Target, a hydrolase from Actinomycetes: MSVTALDPNTALVVIDLQQGILAASTAPYPAREVLERSIALAGAFRAAKLPVVLVRVSFAADGGDVPPGRTEQNRGGAGPARPEGWDRLSAELLDPSDLVVTKHNWGAFHGTDLDVQLRRRGVTQIVLAGVATSIGVESTARAAHEHGYHVTLAVDAMSDLDAEAHRNSVQRIFPRLGETGTTEEVLALLAGSR
Starting binder, a nanobody: QVQLQESGGGLVQAGGSLRLSCTASGRTISGYVIGWFRQAPGKDREFVAAIITFSGTTDNAGSVKGRFTISRDNAKNTVYLQMNSLKPEDTAVYYCAAGYYAELDPIEAYQYWGQGTQVTVSS

Modelled complex:
Amino acid sequence: MSVTALDPNTALVVIDLQQGILAASTAPYPAREVLERSIALAGAFRAAKLPVVLVRVSFAADGGDVPPGRTEQNRGGAGPARPEGWDRLSAELLDPSDLVVTKHNWGAFHGTDLDVQLRRRGVTQIVLAGVATSIGVESTARAAHEHGYHVTLAVDAMSDLDAEAHRNSVQRIFPRLGETGTTEEVLALLAGSR
Amino acid sequence: QVQLQESGGGLVQAGGSLRLSCTASGRTISGYVIGWFRQAPGKDREFVAAIITFSGTTDNAGSVKGRFTISRDNAKNTVYLQMNSLKPEDTAVYYCAAGYYAELDPIEAYQYWGQGTQVTVSS
Repeated sequence: MSVTALDPNTALVVIDLQQGILAASTAPYPAREVLERSIALAGAFRAAKLPVVLVRVSFAADGGDVPPGRTEQNRGGAGPARPEGWDRLSAELLDPSDLVVTKHNWGAFHGTDLDVQLRRRGVTQIVLAGVATSIGVESTARAAHEHGYHVTLAVDAMSDLDAEAHRNSVQRIFPRLGETGTTEEVLALLAGSR
Repeated sequence: QVQLQESGGGLVQAGGSLRLSCTASGRTISGYVIGWFRQAPGKDREFVAAIITFSGTTDNAGSVKGRFTISRDNAKNTVYLQMNSLKPEDTAVYYCAAGYYAELDPIEAYQYWGQGTQVTVSS
């Protein structure tokens, strides 16, 4: 099912288009294409005077805000140090009018002021883009749905580290959380409703 | 805000070719639909061609189909209009324009405009 409507009080939420993540090899879409489509979405939302939220993930230098649980991936200890500037949002995407939310988890709502920022602006719907589809994007979509937002997923403005993980999110999860559409479909609805 | 600068105009004989460039600054072109319009003396500005920069989807006016090709190079922040088989009636000032997305050919879909470049096709 494609996207059917944008609410008058809709917001764009872009997940983790930051230096370290944009450097990754992503599938099905290269990170550069996700960035370009997100730039187009952000520009259109700003022109419509709608909120744009840029989310980044970051951690304190002492690692004290890293989730502490035992996982199969952290059994070997810490991986390589993150390069300087890994958590810096793309300069091509940034605008002074944007809201910036820093998260320390997969989901953009968990432990942040995202819900407060959206609710106080009267936001009833979010449009999601960014990386990674099955991780930060899906976690955010699930939380938004549970918080009572209408959720729209710009699925060609998303990508993952594993194409199968992206496909599972798009085909099996997202339709249960909201509506999926392309960047062009979202932009057309935005232009037509303003 | 995006700023657009056209280049590549000039005088050419009928049957010849020119390539126009539209280079953007201030913002990347990937956020926009880029269109070419032209205005002959005493006439209204008319649609020539457009491209959705992030997808590469294009549209051409019927009067230039088969002769003009629009393309983009997002890395160079530039859109090109290749004009082949030029005719005296193609003589006009050519304008590059940027809009956010809508229908590709309506002039009102474009919010940012270059200063234009003159193309003159001699018989």

Binder residues are numbered sequentially along the chain shown, not by an antibody numbering scheme. The structures described here were generated by a model and the effects on binding were predicted from them; nothing was measured.

The site on the target was formed mainly by two helical stretches. One ran from Glu36 to Ala47 and offered Ile39, the small residues Ala40, Gly43, Ala44 and Ala47, and the charged residues Glu36, Arg37 and Arg46. The other ran from Thr183 to Ala191 and offered Glu184, Leu187 and Ala188. Nearby loops contributed Glu92 and Asp95. The surface was therefore mixed, with greasy patches suited to nonpolar or aromatic side chains and acidic residues suited to positive charge or hydrogen bonding.

The starting nanobody met this surface with three loops and one framework residue. In CDR1, Arg27 formed a salt bridge with target Asp95 and a hydrogen bond to the backbone of target Leu94, although it also lay near the like-charged Arg46. Thr28 rested against Ile39, and Ser30 against Glu36. In CDR2, Phe54 covered Arg37, Ala40, Thr183, Glu184 and Leu187, while Ser55 hydrogen-bonded to Glu184. In CDR3, Tyr100 lay over Gly43, Ala44 and Ala47, and Tyr101 over Leu187 and Ala188. Framework Asn74 hydrogen-bonded to Glu36.

The first variant combined glycine 31 to methionine with tyrosine 101 to methionine. Gly31, in CDR1, made only slight contact with target Ile39 and Ala40; Tyr101, in CDR3, packed against Leu187 and Ala188. After these mutations, the binder was predicted to bind much more loosely, and the starting design was kept. The model gave no reliable placement for the variant, so its new contacts could not be read. Loss of the aromatic ring at 101 may have contributed, but the two mutations were not separated.

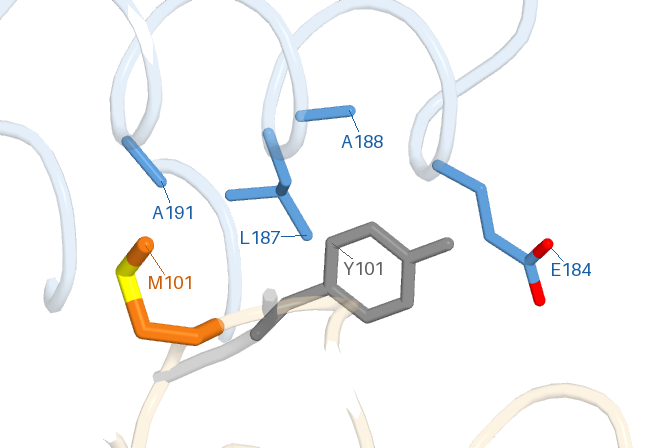
Tyrosine 101 to methionine in close-up, laid onto the earlier design's pose, with the old side chain gray, the new one orange and target residues Glu184, Leu187, Ala188 and Ala191 blue. Each close-up shows one of several predicted models, with close polar atoms joined by dashes; the text goes by what most predictions agree on, which may be fewer bonds.

The next variant carried a single mutation, threonine 53 to valine, in CDR2. Thr53 had no steady contact with the target. The effect of the mutation on binding, judged against the working design, was predicted to be a large reduction, and it was not carried forward. Again the complex could not be placed with confidence. Since the old residue touched nothing on the target, the contacts do not explain the result.

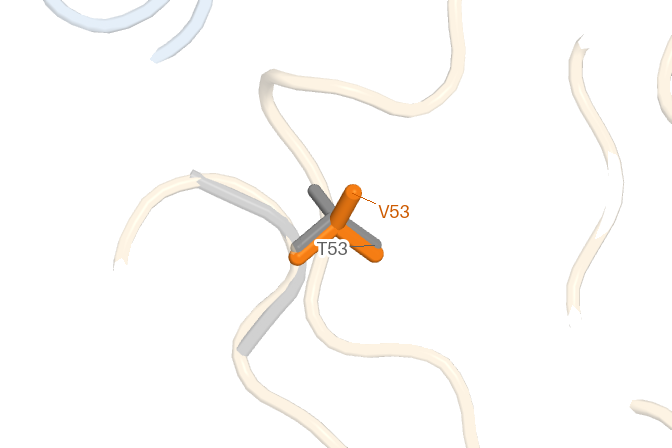
Threonine 53 to valine in close-up, laid onto the earlier design's pose, with no target residue close enough to be drawn.

Threonine 57 to arginine came next, also in CDR2. Thr57 only grazed target Glu184. Were the binder to take on this mutation, the predicted result would be a large improvement in binding, so arginine 57 entered the working design. The new side chain formed a salt bridge with Glu184. The likely reason is charge: a positive side chain now faced an acidic residue that the short, neutral threonine had barely used.

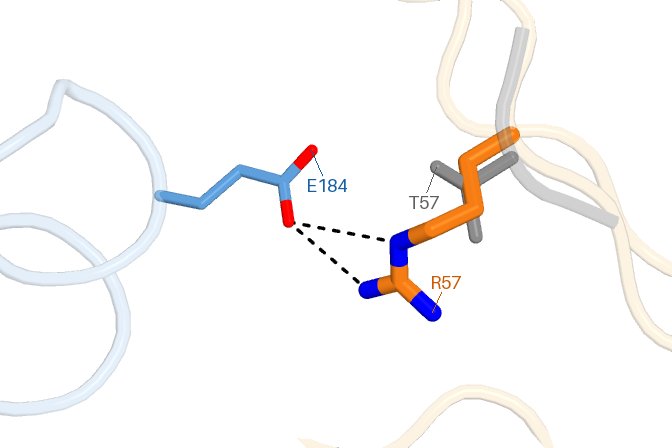
Threonine 57 to arginine in close-up, with target residue Glu184.

Isoleucine 52 to valine then tested a small trim in CDR2. Ile52 packed against target Glu184. The variant was thought to leave the binder just as able to bind the target, as far as the prediction could tell, and isoleucine was retained. Valine made only light contact with Glu184. The two side chains are both nonpolar and differ little in size, which probably explains why so little changed.

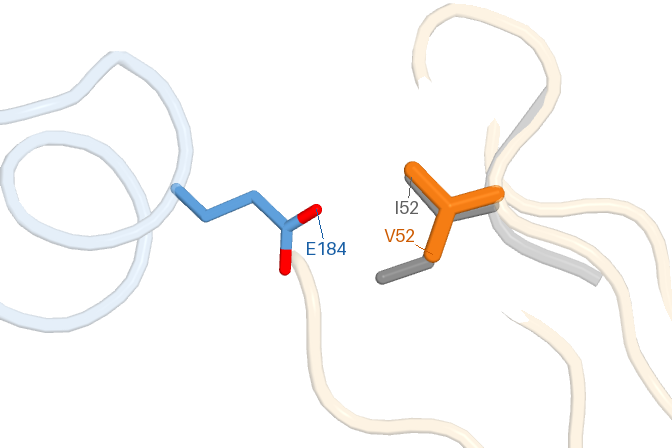
Isoleucine 52 to valine in close-up, with target residue Glu184.

A double variant followed: serine 30 to alanine in CDR1 and alanine 109 to threonine in CDR3. Ser30 packed against target Glu36, whereas Ala109 had no steady contact with the target. Carrying both mutations, the binder was predicted to attach to the target more firmly, and both were adopted. Alanine 30 still packed against Glu36, and threonine 109 still touched nothing steadily. The listed contacts were thus unchanged, and they neither explain the gain nor show which mutation supplied it.

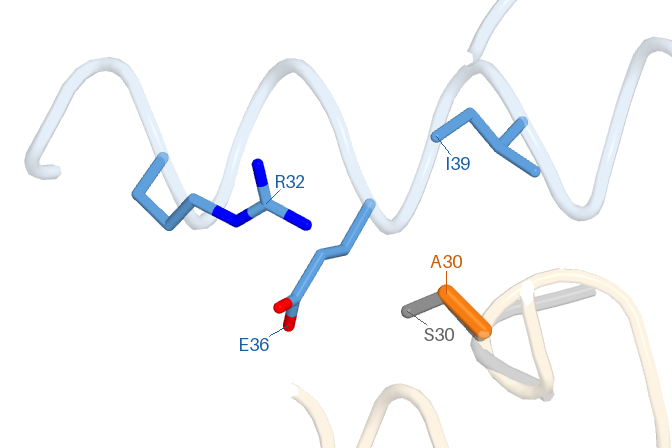
Serine 30 to alanine in close-up, with target residues Arg32, Glu36 and Ile39.

Three mutations were then made together: alanine 30 to methionine, glycine 31 to tyrosine and tyrosine 100 to threonine. In the working design Ala30 packed against target Glu36, Gly31 lightly touched Ile39 and Ala40, and Tyr100 packed against Gly43 and Ala47. After these mutations, the binder was predicted to bind much more loosely, and the working design stood. No dependable pose emerged. Threonine lacks the broad ring that tyrosine 100 had laid on the small target residues, which may be part of the cause, but the large additions at 30 and 31 cannot be excluded.

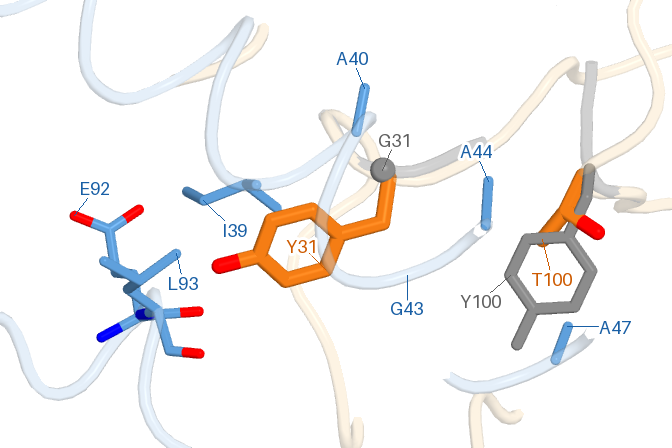
Glycine 31 to tyrosine and tyrosine 100 to threonine in close-up, laid onto the earlier design's pose, with target residues including Ile39, Ala40, Gly43, Ala44 and Ala47.

Another triple variant changed phenylalanine 54 to tyrosine and serine 55 to histidine in CDR2, and tyrosine 100 to phenylalanine in CDR3. Phe54 had the widest reach of the three, packing against target Glu36, Arg37, Ala40, Thr183, Glu184 and Leu187. Ser55 hydrogen-bonded to Glu184, and Tyr100 packed against Gly43 and Ala47. The effect on binding, judged against the working design, was predicted to be a large reduction, and none of the three was kept. The new interface was not modelled reliably. Two of the mutations preserved an aromatic ring, so loss of aromaticity is not an adequate explanation; the cause remains open.

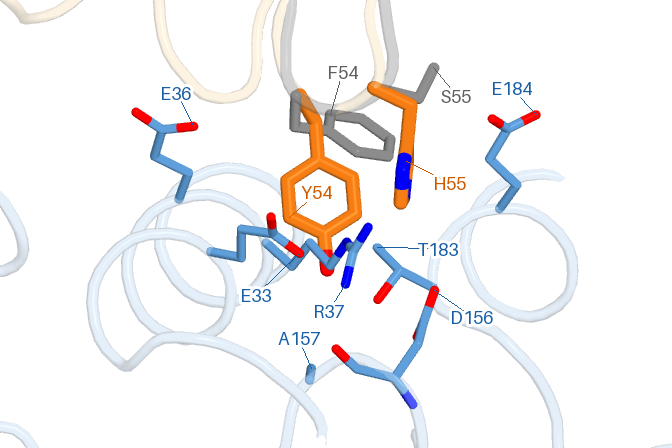
Phenylalanine 54 to tyrosine and serine 55 to histidine in close-up, laid onto the earlier design's pose, with target residues including Glu36, Arg37, Thr183 and Glu184.

The following variant joined glycine 31 to isoleucine, serine 55 to alanine and tyrosine 100 to proline. The old residues held the contacts just described: Gly31 a slight touch on target Ile39 and Ala40, Ser55 a hydrogen bond to Glu184, and Tyr100 its packing on Gly43 and Ala47. Were the binder to take on all three, the predicted result would be a large loss of binding; the working design was unchanged. With no trustworthy pose, the new contacts were unknown. Proline has no aromatic ring and alanine 55 has no hydroxyl, so two kinds of interaction were put at risk together, and their shares cannot be divided.

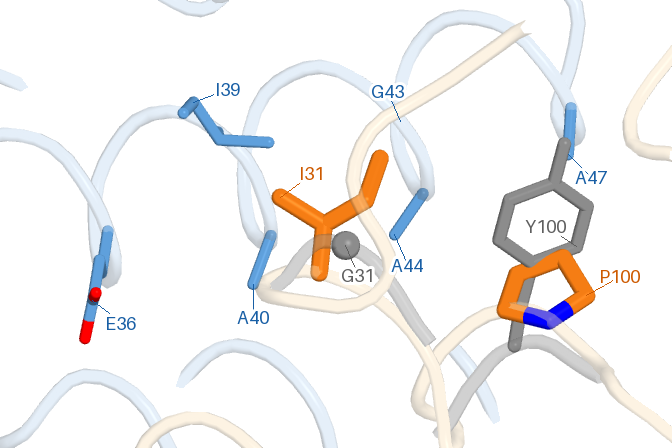
Glycine 31 to isoleucine and tyrosine 100 to proline in close-up, laid onto the earlier design's pose, with target residues Glu36, Ile39, Ala40, Gly43, Ala44 and Ala47.

Tyrosine 32 to phenylalanine in CDR1 was next paired with alanine 102 to glycine in CDR3. Tyr32 had no steady contact with the target, and Ala102 only brushed target Ala191. The variant was thought to leave the binder just as able to bind the target, by prediction, and neither mutation was carried forward. Phenylalanine 32 remained without a steady contact, and glycine 102 gave up the slight one. So little was at stake in either place that a neutral result is unsurprising.

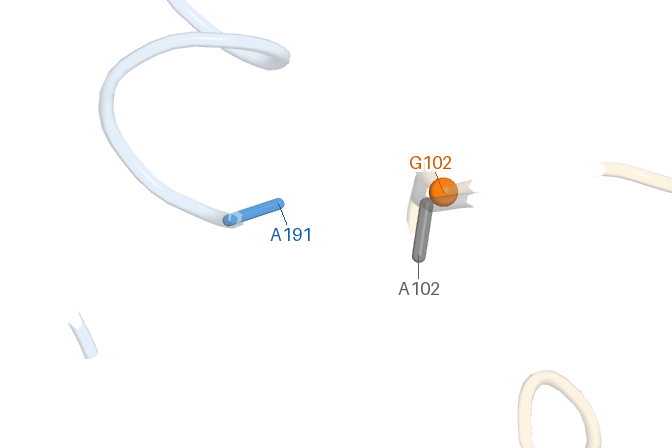
Alanine 102 to glycine in close-up, with target residue Ala191.

Arginine 27 to isoleucine was then combined with tyrosine 101 to phenylalanine. Arg27 held its salt bridge with target Asp95 and its hydrogen bond to the backbone of Leu94, close to Arg46. Tyr101 packed against Glu184, Leu187 and Ala188 and also hydrogen-bonded to Glu184. Carrying both mutations, the binder was predicted to attach to the target less firmly, and the working design was retained. Isoleucine 27 made no steady contact; phenylalanine 101 kept the packing but not the hydrogen bond. The probable reason is the loss of polar and charged interactions, though their separate costs are unknown.

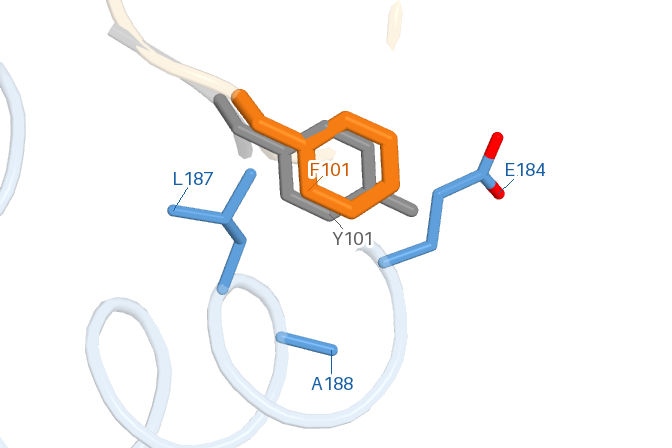
Tyrosine 101 to phenylalanine in close-up, with target residues Glu184, Leu187 and Ala188.

A related variant paired arginine 27 to leucine with alanine 102 to isoleucine. Arg27 had the same contacts as before, and Ala102 again only brushed target Ala191. After these mutations, the binder was predicted to bind much more loosely, and neither was accepted. Leucine 27 reached nothing steadily. Isoleucine 102 gained packing on Glu184, Leu187 and Ala188, but Tyr101 lost its packing on Ala188. An uncharged side chain cannot replace arginine's salt bridge with Asp95, which probably mattered, and the added greasy contact evidently did not compensate.

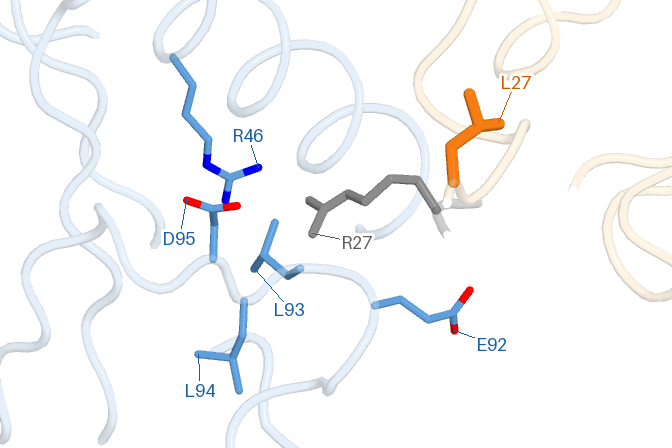
Arginine 27 to leucine in close-up, with target residues Arg46, Glu92, Leu93, Leu94 and Asp95.

The two neighboring tyrosines of CDR3 were then changed together, tyrosine 100 to phenylalanine and tyrosine 101 to isoleucine. Tyr100 packed against target Gly43 and Ala47; Tyr101 packed against Glu184, Leu187 and Ala188 and hydrogen-bonded to Glu184. The effect on binding, judged against the working design, was predicted to be a reduction, and both tyrosines stayed. Phenylalanine 100 packed against Gly43, Ala44 and Ala47, so contact there was maintained. Isoleucine 101 kept only Leu187. The contacts point to position 101, where both the ring and the hydroxyl were lost, as the likelier source, without proving it.

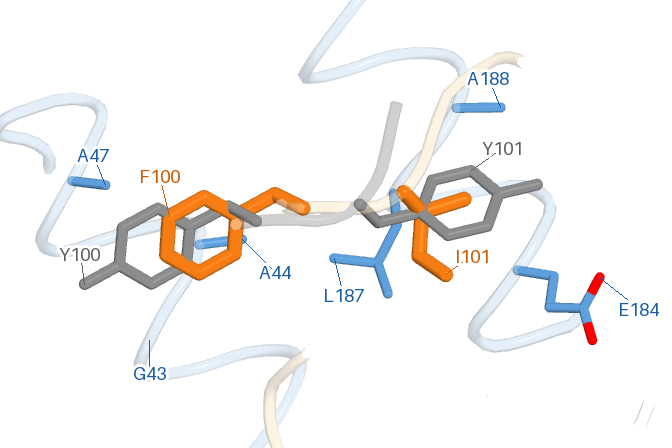
Tyrosine 100 to phenylalanine and tyrosine 101 to isoleucine in close-up, with target residues Gly43, Ala44, Ala47, Glu184, Leu187 and Ala188.

Next came tyrosine 32 to phenylalanine, threonine 53 to valine and proline 106 to serine, one mutation in each CDR. None of the three old residues had a steady contact with the target. Were the binder to take on all three, the predicted result would be an improvement in binding, and they joined the working design. The new residues had no steady contacts either, so the gain is not explained by the interface. Valine 53 had fared badly alone in the starting design; here both its background and its companions differed, and its own contribution cannot be told.

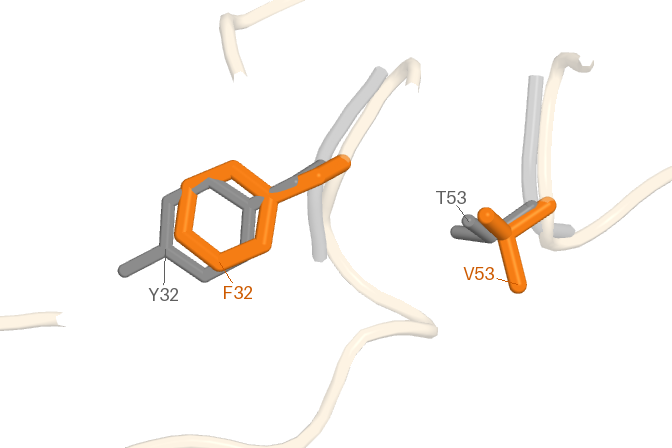
Threonine 53 to valine and tyrosine 32 to phenylalanine in close-up, with no target residue close enough to be drawn.

Glycine 31 to alanine, tyrosine 100 to serine and alanine 102 to leucine were then introduced together. Gly31 touched target Ile39 and Ala40 lightly, Tyr100 packed against Gly43, Ala44 and Ala47, and Ala102 brushed Ala191. The variant was thought to leave the binder much less able to bind the target, according to the prediction, and it was set aside. The model did not settle on a credible pose. Serine is too small to cover the patch under tyrosine 100, a plausible contributor among three.

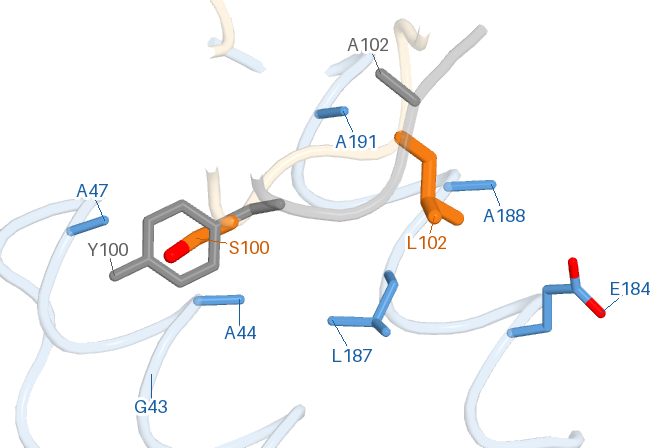
Tyrosine 100 to serine and alanine 102 to leucine in close-up, laid onto the earlier design's pose, with target residues including Gly43, Ala44, Ala47, Leu187 and Ala191.

Alanine 30 to isoleucine was tried alone. Ala30 packed against target Glu36. Carrying this mutation, the binder was predicted to attach to the target less firmly, and alanine was kept. Isoleucine 30 packed against both Glu36 and Ile39, but Thr28 lost its packing on Ile39 and Asn74 its hydrogen bond to Glu36. The larger side chain probably gained its contact at the expense of its neighbors'.

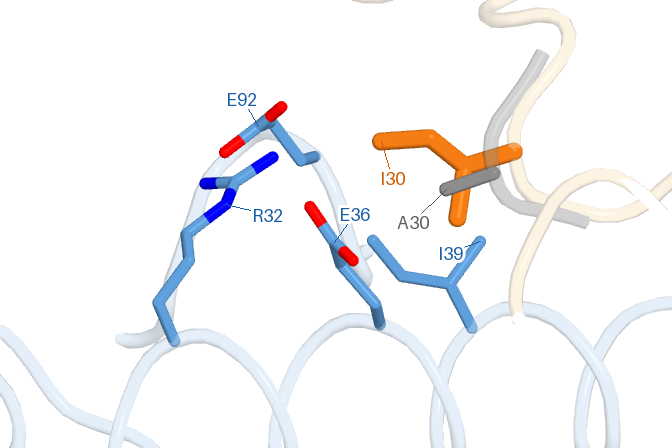
Alanine 30 to isoleucine in close-up, with target residues Arg32, Glu36, Ile39 and Glu92.

Valine 53 to glycine returned to CDR2, again as a single mutation. Val53 had no steady contact with the target. After this mutation, the binder was predicted to bind tighter, and glycine 53 was adopted. Glycine itself touched nothing steadily, but the contacts around Glu184 changed: Tyr101 gained a hydrogen bond to it, while Ser55 lost one. The effect may have been indirect, through a small resettling of the loops, but one bond gained for one lost does not fully account for it.

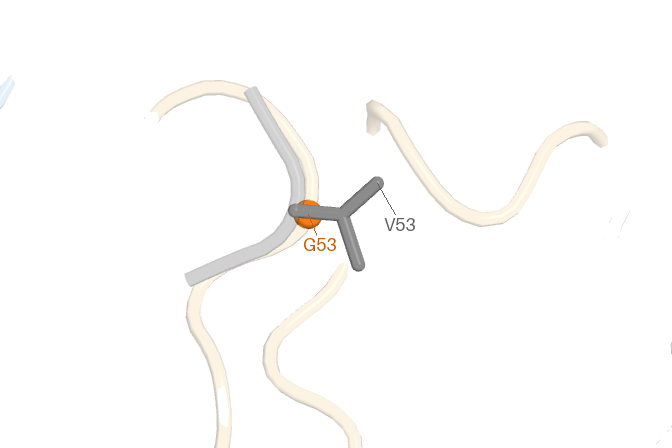
Valine 53 to glycine in close-up, with no target residue close enough to be drawn.

Arginine 57 to lysine exchanged one positive side chain for another. Arg57 formed the salt bridge with target Glu184. The effect on binding, judged against the working design, was predicted to be neutral, and arginine remained. Lysine kept the salt bridge and also packed against Glu184. Preservation of the positive charge is the simplest explanation.

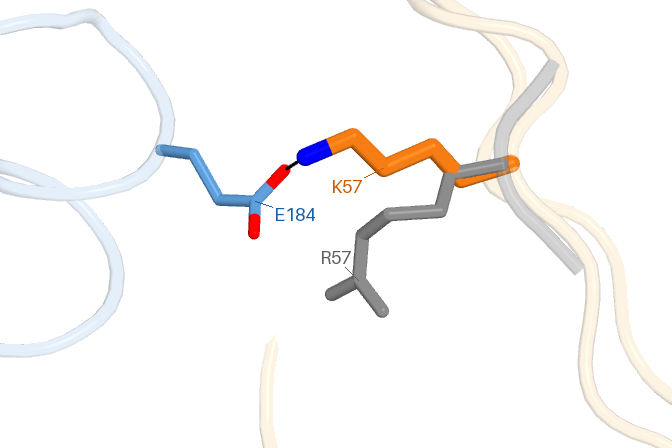
Arginine 57 to lysine in close-up, with target residue Glu184.

Serine 55 to isoleucine was joined with tyrosine 101 to leucine. Ser55 now only touched target Glu184 lightly, while Tyr101 hydrogen-bonded to Glu184 and packed against Glu184, Leu187 and Ala188. Were the binder to take on both, the predicted result would be a large loss of binding, and neither was carried forward. Isoleucine 55 made slight contact with Arg37 and Glu184; leucine 101 kept its packing on Glu184 and Leu187 but lost Ala188 and the hydrogen bond. Leucine has neither tyrosine's ring nor its hydroxyl, a probable though not isolated cause.

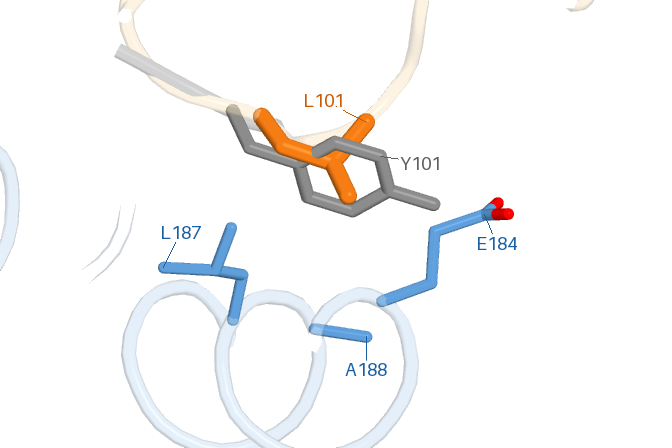
Tyrosine 101 to leucine in close-up, with target residues Glu184, Leu187 and Ala188.

The working design at this point was the best of the series, and it was predicted to bind much more tightly than the starting nanobody. It carried alanine 30, phenylalanine 32, glycine 53, arginine 57, serine 106 and threonine 109.

Final binder: QVQLQESGGGLVQAGGSLRLSCTASGRTIAGFVIGWFRQAPGKDREFVAAIIGFSGRTDNAGSVKGRFTISRDNAKNTVYLQMNSLKPEDTAVYYCAAGYYAELDSIETYQYWGQGTQVTVSS

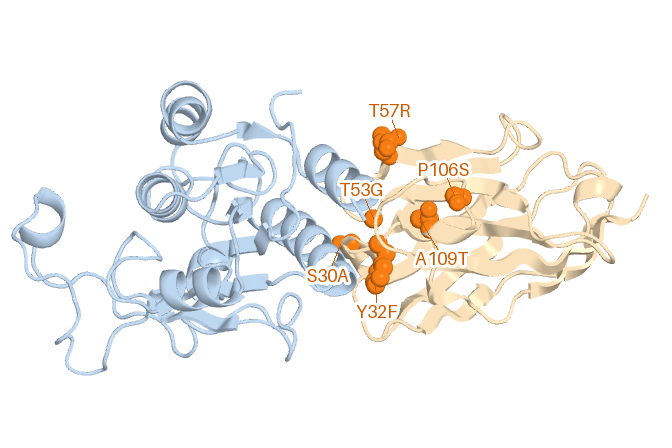
The whole final complex, with the target pale blue, the binder pale orange and the side chains that differ from the start shown as orange spheres.

What the predictions favor for this target is, first, a positive side chain at position 57 to pair with target Glu184. Arginine gave a large predicted gain by itself, and lysine served equally well. Arginine 27 appears to play a similar part against Asp95: both variants that put a greasy residue there lost ground, though each carried a second mutation.

In CDR3, tyrosine is favored at position 101, where it can pack on Leu187 and Ala188 and hydrogen-bond to Glu184. Methionine, phenylalanine, isoleucine and leucine all came with predicted losses, always in company with another mutation. Position 100 seems to want a broad aromatic ring over Gly43, Ala44 and Ala47. Phenylalanine kept that packing in one modelled complex, but no variant at 100 improved the prediction, and none was tested alone. Phenylalanine 54 spans both helices and is best left in place, although its one replacement, tyrosine, was tested only in a group.

Small residues are favored where CDR1 lies close to the target. At position 30, alanine was compatible with a gain, while isoleucine alone cost binding by disturbing its neighbors' contacts. Glycine 31 is prudent to keep, since every variant that replaced it fared much worse, though never with that mutation alone. Position 52 tolerates either isoleucine or valine. Serine 55 is a cautious choice: its replacements all accompanied large losses, yet its hydrogen bond to Glu184 disappeared in a variant that improved.

Finally, residues without target contacts still deserve attention. Position 53 shifted the prediction strongly, with glycine favored over valine in the later design, for reasons the contacts do not reveal. The things to avoid are neutral side chains where an acidic target residue can be paired, bulk crowded into CDR1, and greasy contacts gained at the price of established polar ones.